Designing a minibinder for a PLAT domain-containing protein

The target is a PLAT domain-containing protein from the Pseudomonas fluorescens group.

Target sequence: MATSSDKKSKVEAPPSKTQVVHVNVDSLSGTHEVDLSKDGFRGWLRLHYKFVGNEFTLSTTQYKIDKGDNHGGNKANYNVTLLLGGTLSIDNAMQNNTWHTWASSVSKLSHGTEVVNVEIIFDKDAQRDPRVNKGYLFSRSTTE

Starting binder sequence: MEKLFTREEYEDLLNLLVNVAFVFLKKDPEKFKLAMKALEKLARYYSKNKGKRSGDFYITEEDYEEFKRIHEDLSESYREYYEKNR

All structures and binding outcomes here are computed predictions, not laboratory measurements.

Variant 1. What happens on changing the binder's tyrosine 10 to lysine in helix 1 and tyrosine 46 to phenylalanine in helix 2? Result: The modelled interaction gets far weaker. Tyr10 originally hydrogen-bonds to target His22 while Tyr46 packs against it, but the variant cannot be placed reliably on the target. The histidine may need these polar aromatic partners, though either substitution could be responsible.

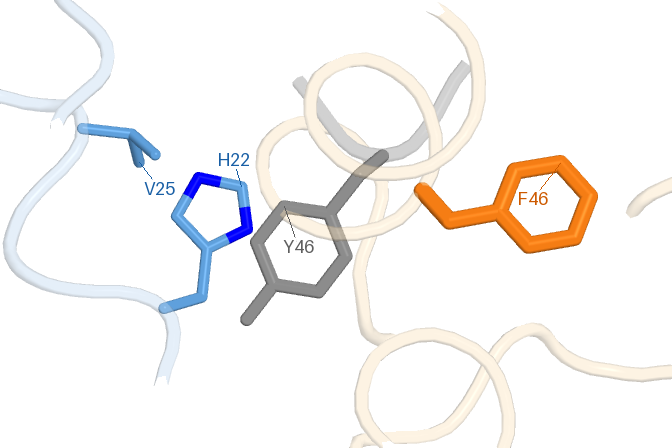
Tyrosine 46 to phenylalanine, overlaid on the earlier pose near His22 and Val25, with the old side chain gray, the new one orange and target residues blue. These views use one predicted model apiece and draw its polar contacts as dashes; the text counts only contacts that most of the models share.

Variant 2. How does the binder respond to leucine 14 to valine in helix 1, with tyrosine 82 to phenylalanine in helix 3? Result: Predicted binding is about the same. Both positions lose their packing, on target Val20 and Pro14 respectively, and binder Asn19 loses its hydrogen bond to target Thr18. These contacts seem dispensable here, and the starting design stays.

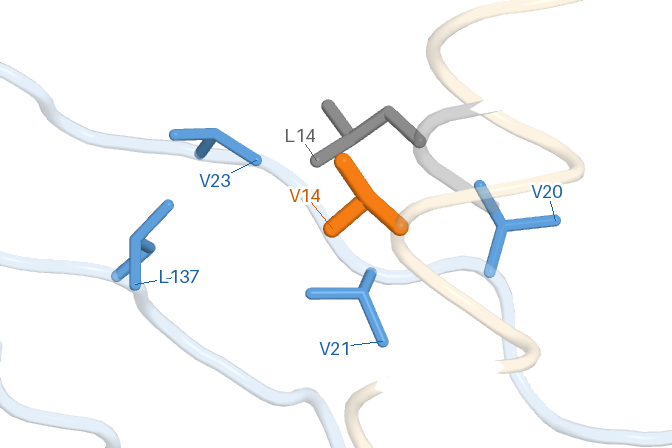
Leucine 14 to valine, with target Val20, Val21, Val23 and Leu137.

Variant 3. Does glutamate 40 to aspartate, in the binder's helix 2, make a difference? Result: The modelled interaction hardly changes. Glu40 has no consistent partner, whereas the shorter Asp40 hydrogen-bonds to target Thr113. The bond may merely replace one with water, and the substitution is not kept.

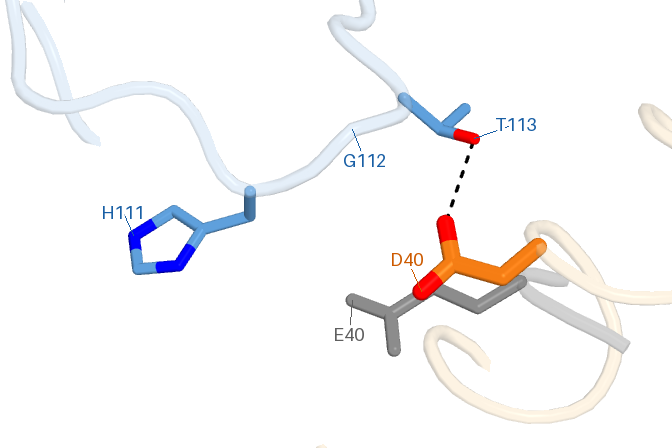
Glutamate 40 to aspartate, beside target His111, Gly112 and Thr113.

Variant 4. What follows from serine 47 to asparagine in helix 2 and tyrosine 82 to tryptophan in helix 3? Result: This is a better predicted binder. Ser47 only grazes the target, while the longer Asn47 hydrogen-bonds to target Ser139 and packs against Ser141. Trp82 gives up the tyrosine's contact with target Pro14. The amide's reach is a plausible explanation, though untested alone, and both substitutions carry forward.

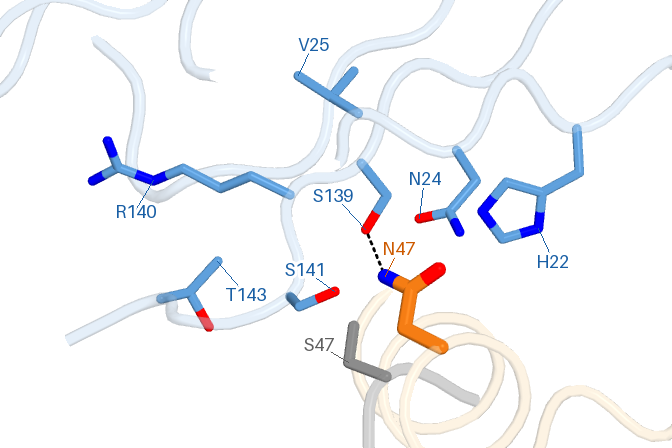
Serine 47 to asparagine, among target residues including Ser139, Arg140 and Ser141.

Variant 5. On this updated binder, what does glutamate 40 to aspartate do? Result: Predicted binding stays about level with the best design so far. Asp40 again hydrogen-bonds to target Thr113, which Glu40 now just brushes. An extra hydrogen bond need not be an improvement, and glutamate stays.

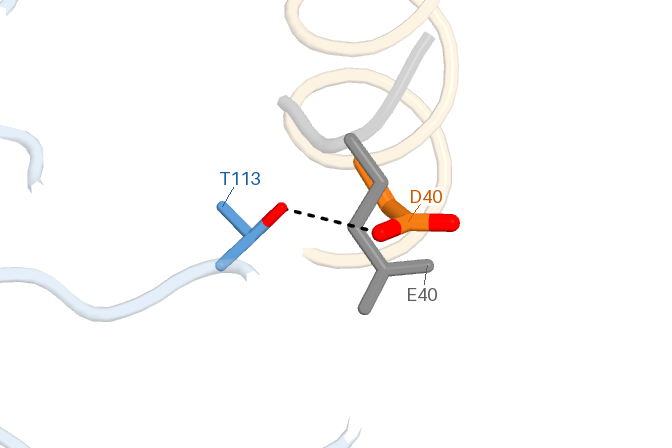
Glutamate 40 to aspartate, next to target Thr113.

Variant 6. What about glutamate 40 to glutamine, together with tyrosine 78 to leucine in helix 3? Result: The modelled interaction gets weaker. Binder position 40 loses its charge and its faint contact with target Thr113, while position 78 loses its light touch on target Pro15 and Ser16. Such marginal contacts do not readily explain the decline, and neither substitution is kept.

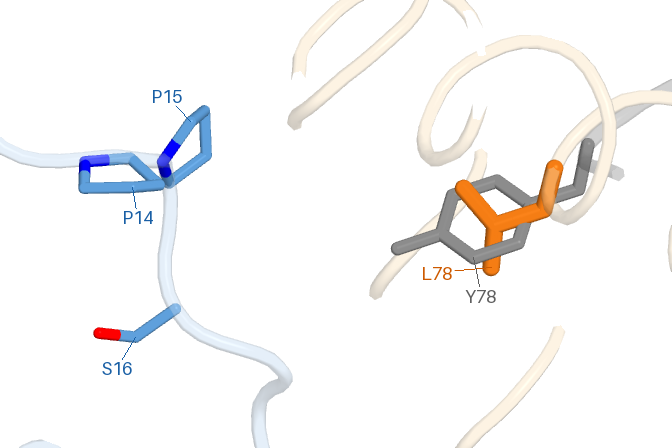
Tyrosine 78 to leucine, near target Pro14, Pro15 and Ser16.

Variant 7. How does the binder fare with methionine 36 to alanine in helix 2 and tyrosine 78 to phenylalanine? Result: It becomes a much poorer predicted binder. Ala36 lacks the methionine's packing on target Leu83, and Phe78 makes no lasting contact. Binder Ala21 and Ala43 gain contacts with target Leu83 and Thr113, but binder Leu39 leaves target Leu137. A cavity at position 36 or the missing hydroxyl at 78 could be the cause, and the pair is dropped.

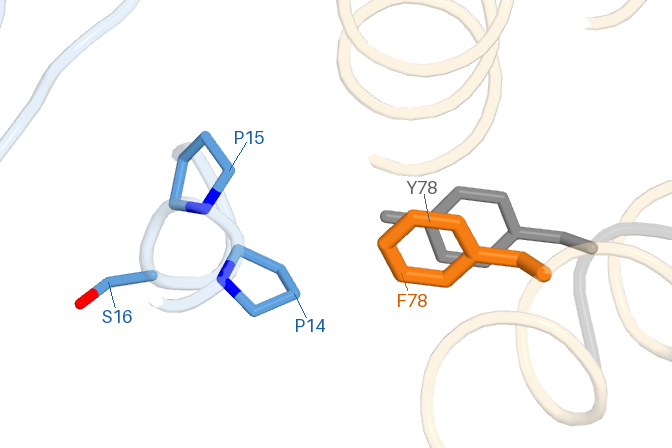
Tyrosine 78 to phenylalanine, near target Pro14, Pro15 and Ser16.

Variant 8. What is the effect of valine 18 to leucine in helix 1, paired with tyrosine 78 to leucine? Result: The modelled interaction weakens sharply, so both are discarded. Leu18 still packs on target Val20 and Val115, while Leu78 loses touch with the target. Binder Asn15 loses its hydrogen bond to the Val20 backbone, and binder Met36 and Leu39 lose their packing. The larger leucine may wedge the surfaces apart, although every variant lacking Tyr78 has also declined.

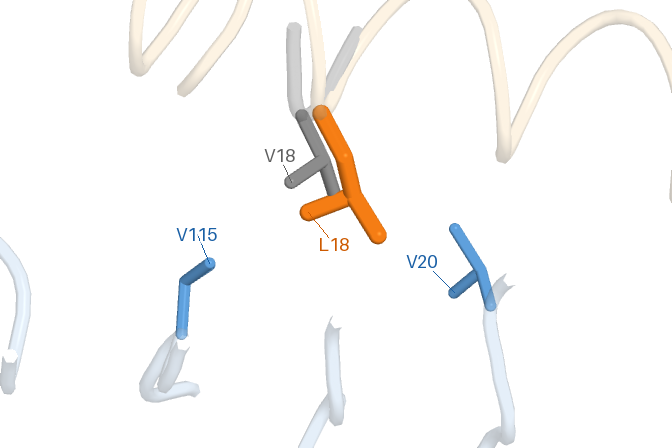
Valine 18 to leucine, against target Val20 and Val115.

Variant 9. Where do asparagine 19 to glutamine and alanine 21 to isoleucine, both in helix 1, leave the design? Result: The variant is a poorer predicted binder and is set aside. Gln19, like the asparagine, only skims target Lys17 and Thr18. Ile21 packs on target Leu83, which alanine hardly reaches, but binder Phe32 loses target Leu84. Added bulk may be displacing a neighbour.

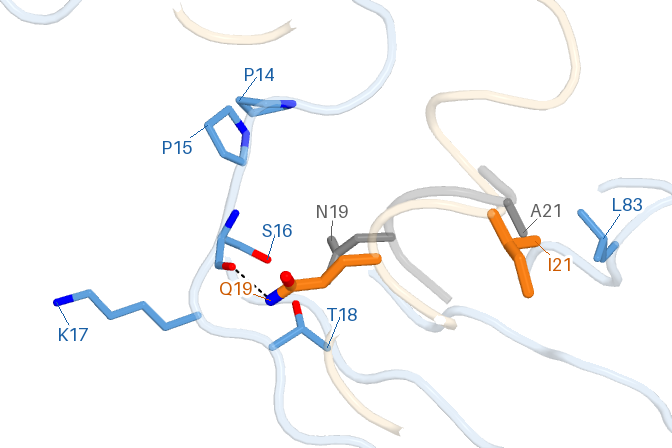
Asparagine 19 to glutamine and alanine 21 to isoleucine, with target residues including Lys17, Thr18 and Leu83.

Variant 10. What comes of alanine 21 to valine, with lysine 50 to arginine in the loop after helix 2? Result: Predicted binding is essentially unchanged, and neither is adopted. Arg50 keeps the salt bridge to target Asp26, as suits another positive side chain, but loses the packing on Asn24. Val21 packs on target Leu83 as binder Met36 lets go of it, and binder Phe22 gains target Val116. The exchanges may cancel out.

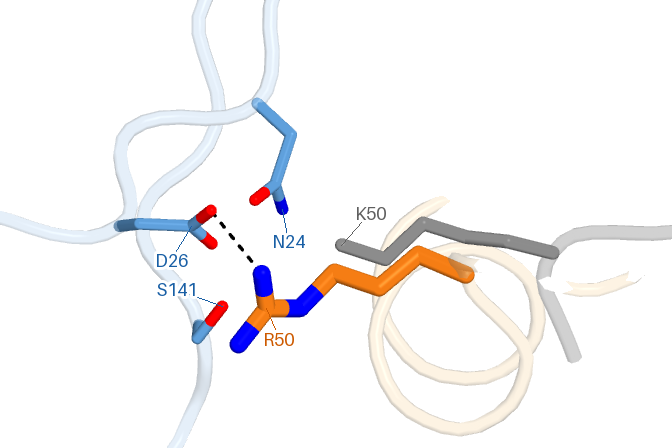
Lysine 50 to arginine, with target Asn24, Asp26 and Ser141.

Variant 11. How does alanine 21 to isoleucine work alongside phenylalanine 22 to glutamine in helix 1? Result: The modelled interaction is far weaker, and both are rejected. No dependable bound arrangement emerges. Binder Phe22 normally lies against target Leu83, Val115 and Asn117, and a polar amide probably replaces its broad nonpolar face poorly. Ile21, also present in an earlier decline, may contribute.

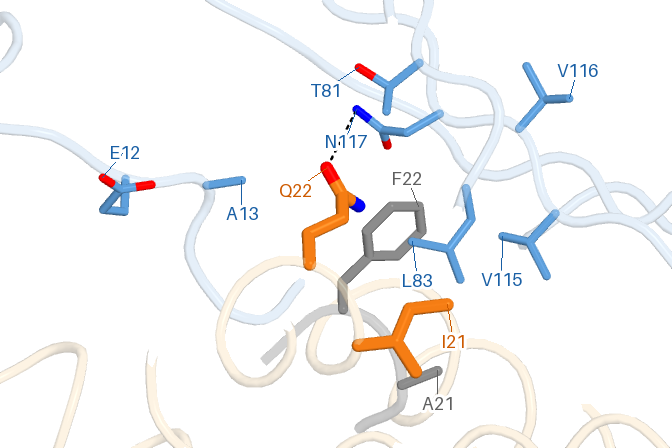
Phenylalanine 22 to glutamine and alanine 21 to isoleucine, with target residues including Leu83, Val115 and Asn117.

Variant 12. What does leucine 25 to valine do in the loop after helix 1? Result: The modelled interaction gets stronger, and this becomes the best design so far. Leu25 packs on target Leu84, whereas Val25 meets both Leu83 and Leu84. Binder Leu14 and Phe22 gain target Leu137 and Val116, although binder Met36 loses Leu83. This substitution is isolated, so it earns the credit, probably because the compact side chain lets the surfaces settle together.

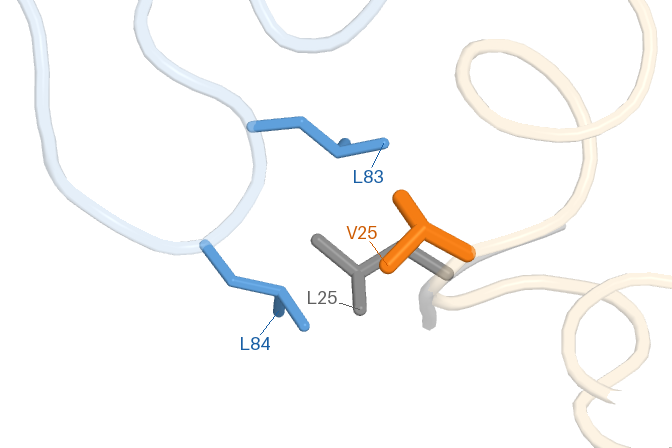
Leucine 25 to valine, against target Leu83 and Leu84.

Variant 13. What happens with phenylalanine 32 to valine and lysine 48 to glutamine, both in helix 2? Result: The pair gives a better predicted binder and is carried forward. Phe32 packs on target Leu83 and Leu84, while Val32 merely grazes Leu83, and binder Met36 regains its contact there. Neither residue at position 48 engages the target consistently. Removing the ring may relieve crowding, though the two effects are not separated.

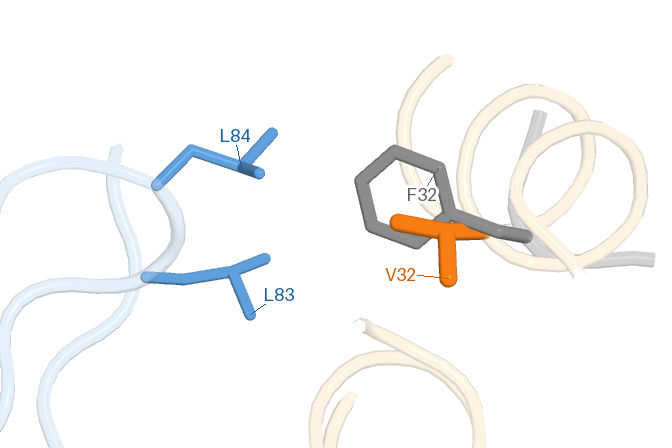
Phenylalanine 32 to valine, beside target Leu83 and Leu84.

Variant 14. And valine 32 to phenylalanine, combined with serine 77 to alanine in helix 3? Result: The modelled interaction weakens, so neither is retained. The ring again covers target Leu83 and Leu84, but binder Met36 and Leu14 lose target Leu83 and Leu137 respectively. Position 77 has no regular contact before or after. This fits crowding at position 32 without proving it.

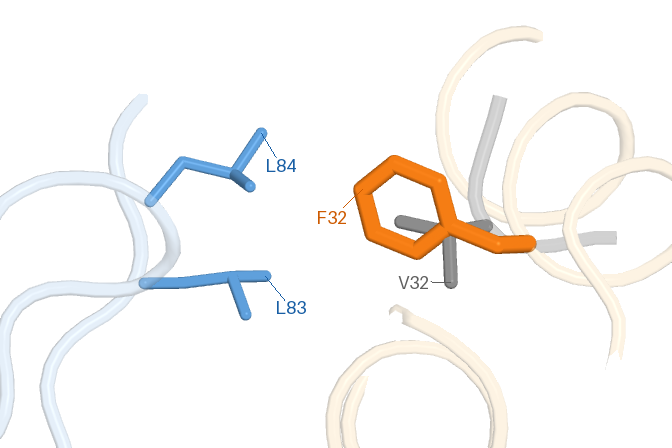
Valine 32 to phenylalanine, beside target Leu83 and Leu84.

Variant 15. Do glutamine 48 to lysine and arginine 79 to aspartate, in helices 2 and 3, alter the picture? Result: Predicted binding holds roughly steady, and the best design so far stands. Neither position has a stable target partner in either form, though binder Lys50 gains a hydrogen bond to target Asn24. Tolerance of Lys48 suggests that Val32 mattered more in variant 13.

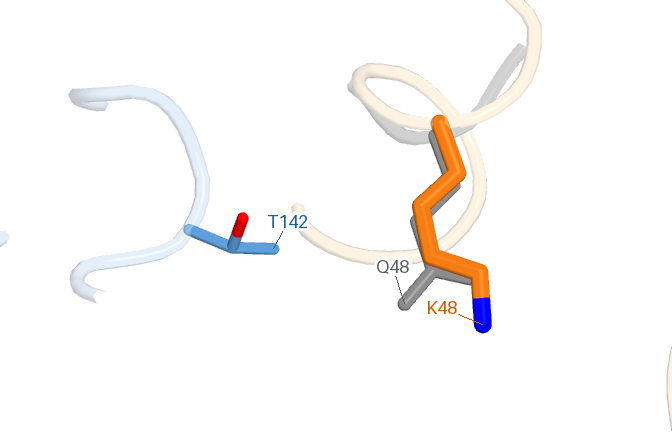
Glutamine 48 to lysine, near target Thr142.

Variant 16. What if phenylalanine 22 to tryptophan accompanies valine 32 to phenylalanine? Result: The modelled interaction is about as strong as before, and the pair is not adopted. Trp22 keeps most of the phenylalanine's partners, trading target Pro14 for Pro15, and Phe32 packs on target Leu83 and Leu84. Binder Met36, Asn47 and Trp82 lose contacts with target Leu83, the Arg140 backbone and Ser16 respectively. The larger ring at 22 may offset a cost at 32.

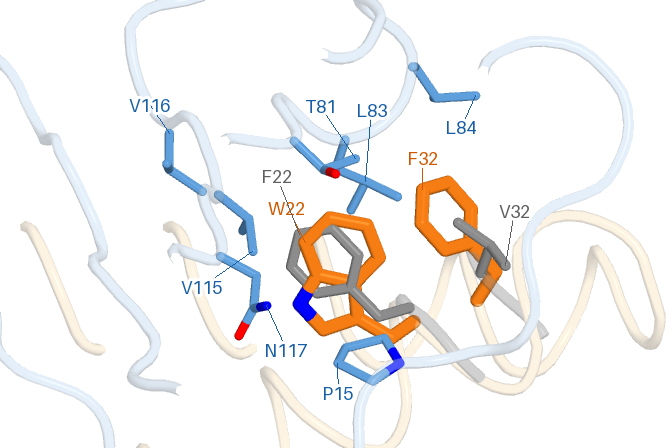
Phenylalanine 22 to tryptophan and valine 32 to phenylalanine, with target residues including Pro15, Leu83, Leu84 and Val115.

Variant 17. How does valine 32 to phenylalanine fare with phenylalanine 57 to leucine in the binder's second strand? Result: This is a poorer predicted binder and is not kept. Phe32 again packs on target Leu83 and Leu84 as binder Met36 loses Leu83, and binder Asn19 loses its hydrogen bond to the target's Thr18 backbone. Position 57 has no persistent target contact either way, but could affect the binder's fold.

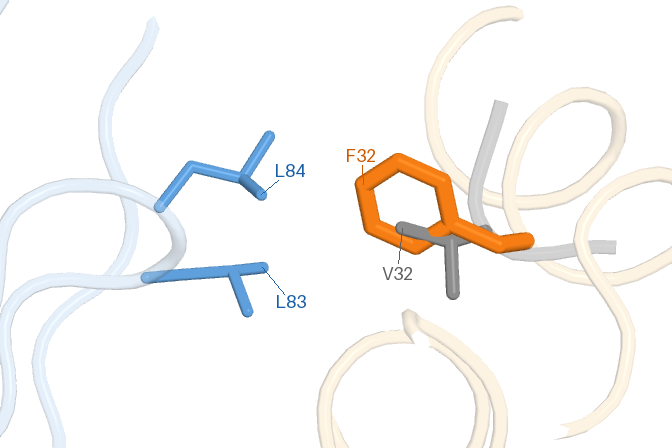
Valine 32 to phenylalanine, with target Leu83 and Leu84.

The best design overall is variant 13, a far better predicted binder than the start, with a confidently modelled interface. It carries Val25, Val32, Asn47, Gln48 and Trp82.

Final binder sequence: MEKLFTREEYEDLLNLLVNVAFVFVKKDPEKVKLAMKALEKLARYYNQNKGKRSGDFYITEEDYEEFKRIHEDLSESYREYWEKNR

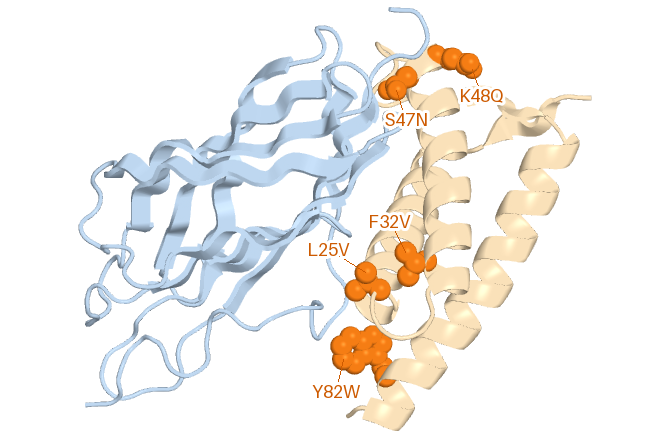
The final complex, with the target pale blue, the binder pale orange and side chains that differ from the start as orange spheres.

The predictions favor a closely fitted nonpolar centre. Binder Leu14 and Val18 cover target Val20, and an aromatic ring at 22 spans target Thr81, Leu83 and Val115 through Asn117. Around target Leu83 and Leu84, they favor valine at 25 and probably at 32, alongside Ala21 and Met36.

Polar partners surround this centre. The favored design sets Tyr10 and Tyr46 against target His22, Asn47 against target Ser139 and the Arg140 backbone, and a positive residue at 50 against target Asp26. Binder Asn15, Asn19 and Tyr78 hydrogen-bond to the target backbone at Val20, Thr18 and Lys17 respectively.

The predictions argue for caution with extra bulk at 18, 21 and 32, a polar residue at 22, alanine at 36, and replacing Tyr78 or the tyrosines beside target His22, although all these warnings come from paired substitutions. Overall, they favor side chains that fit together over those that simply add a contact.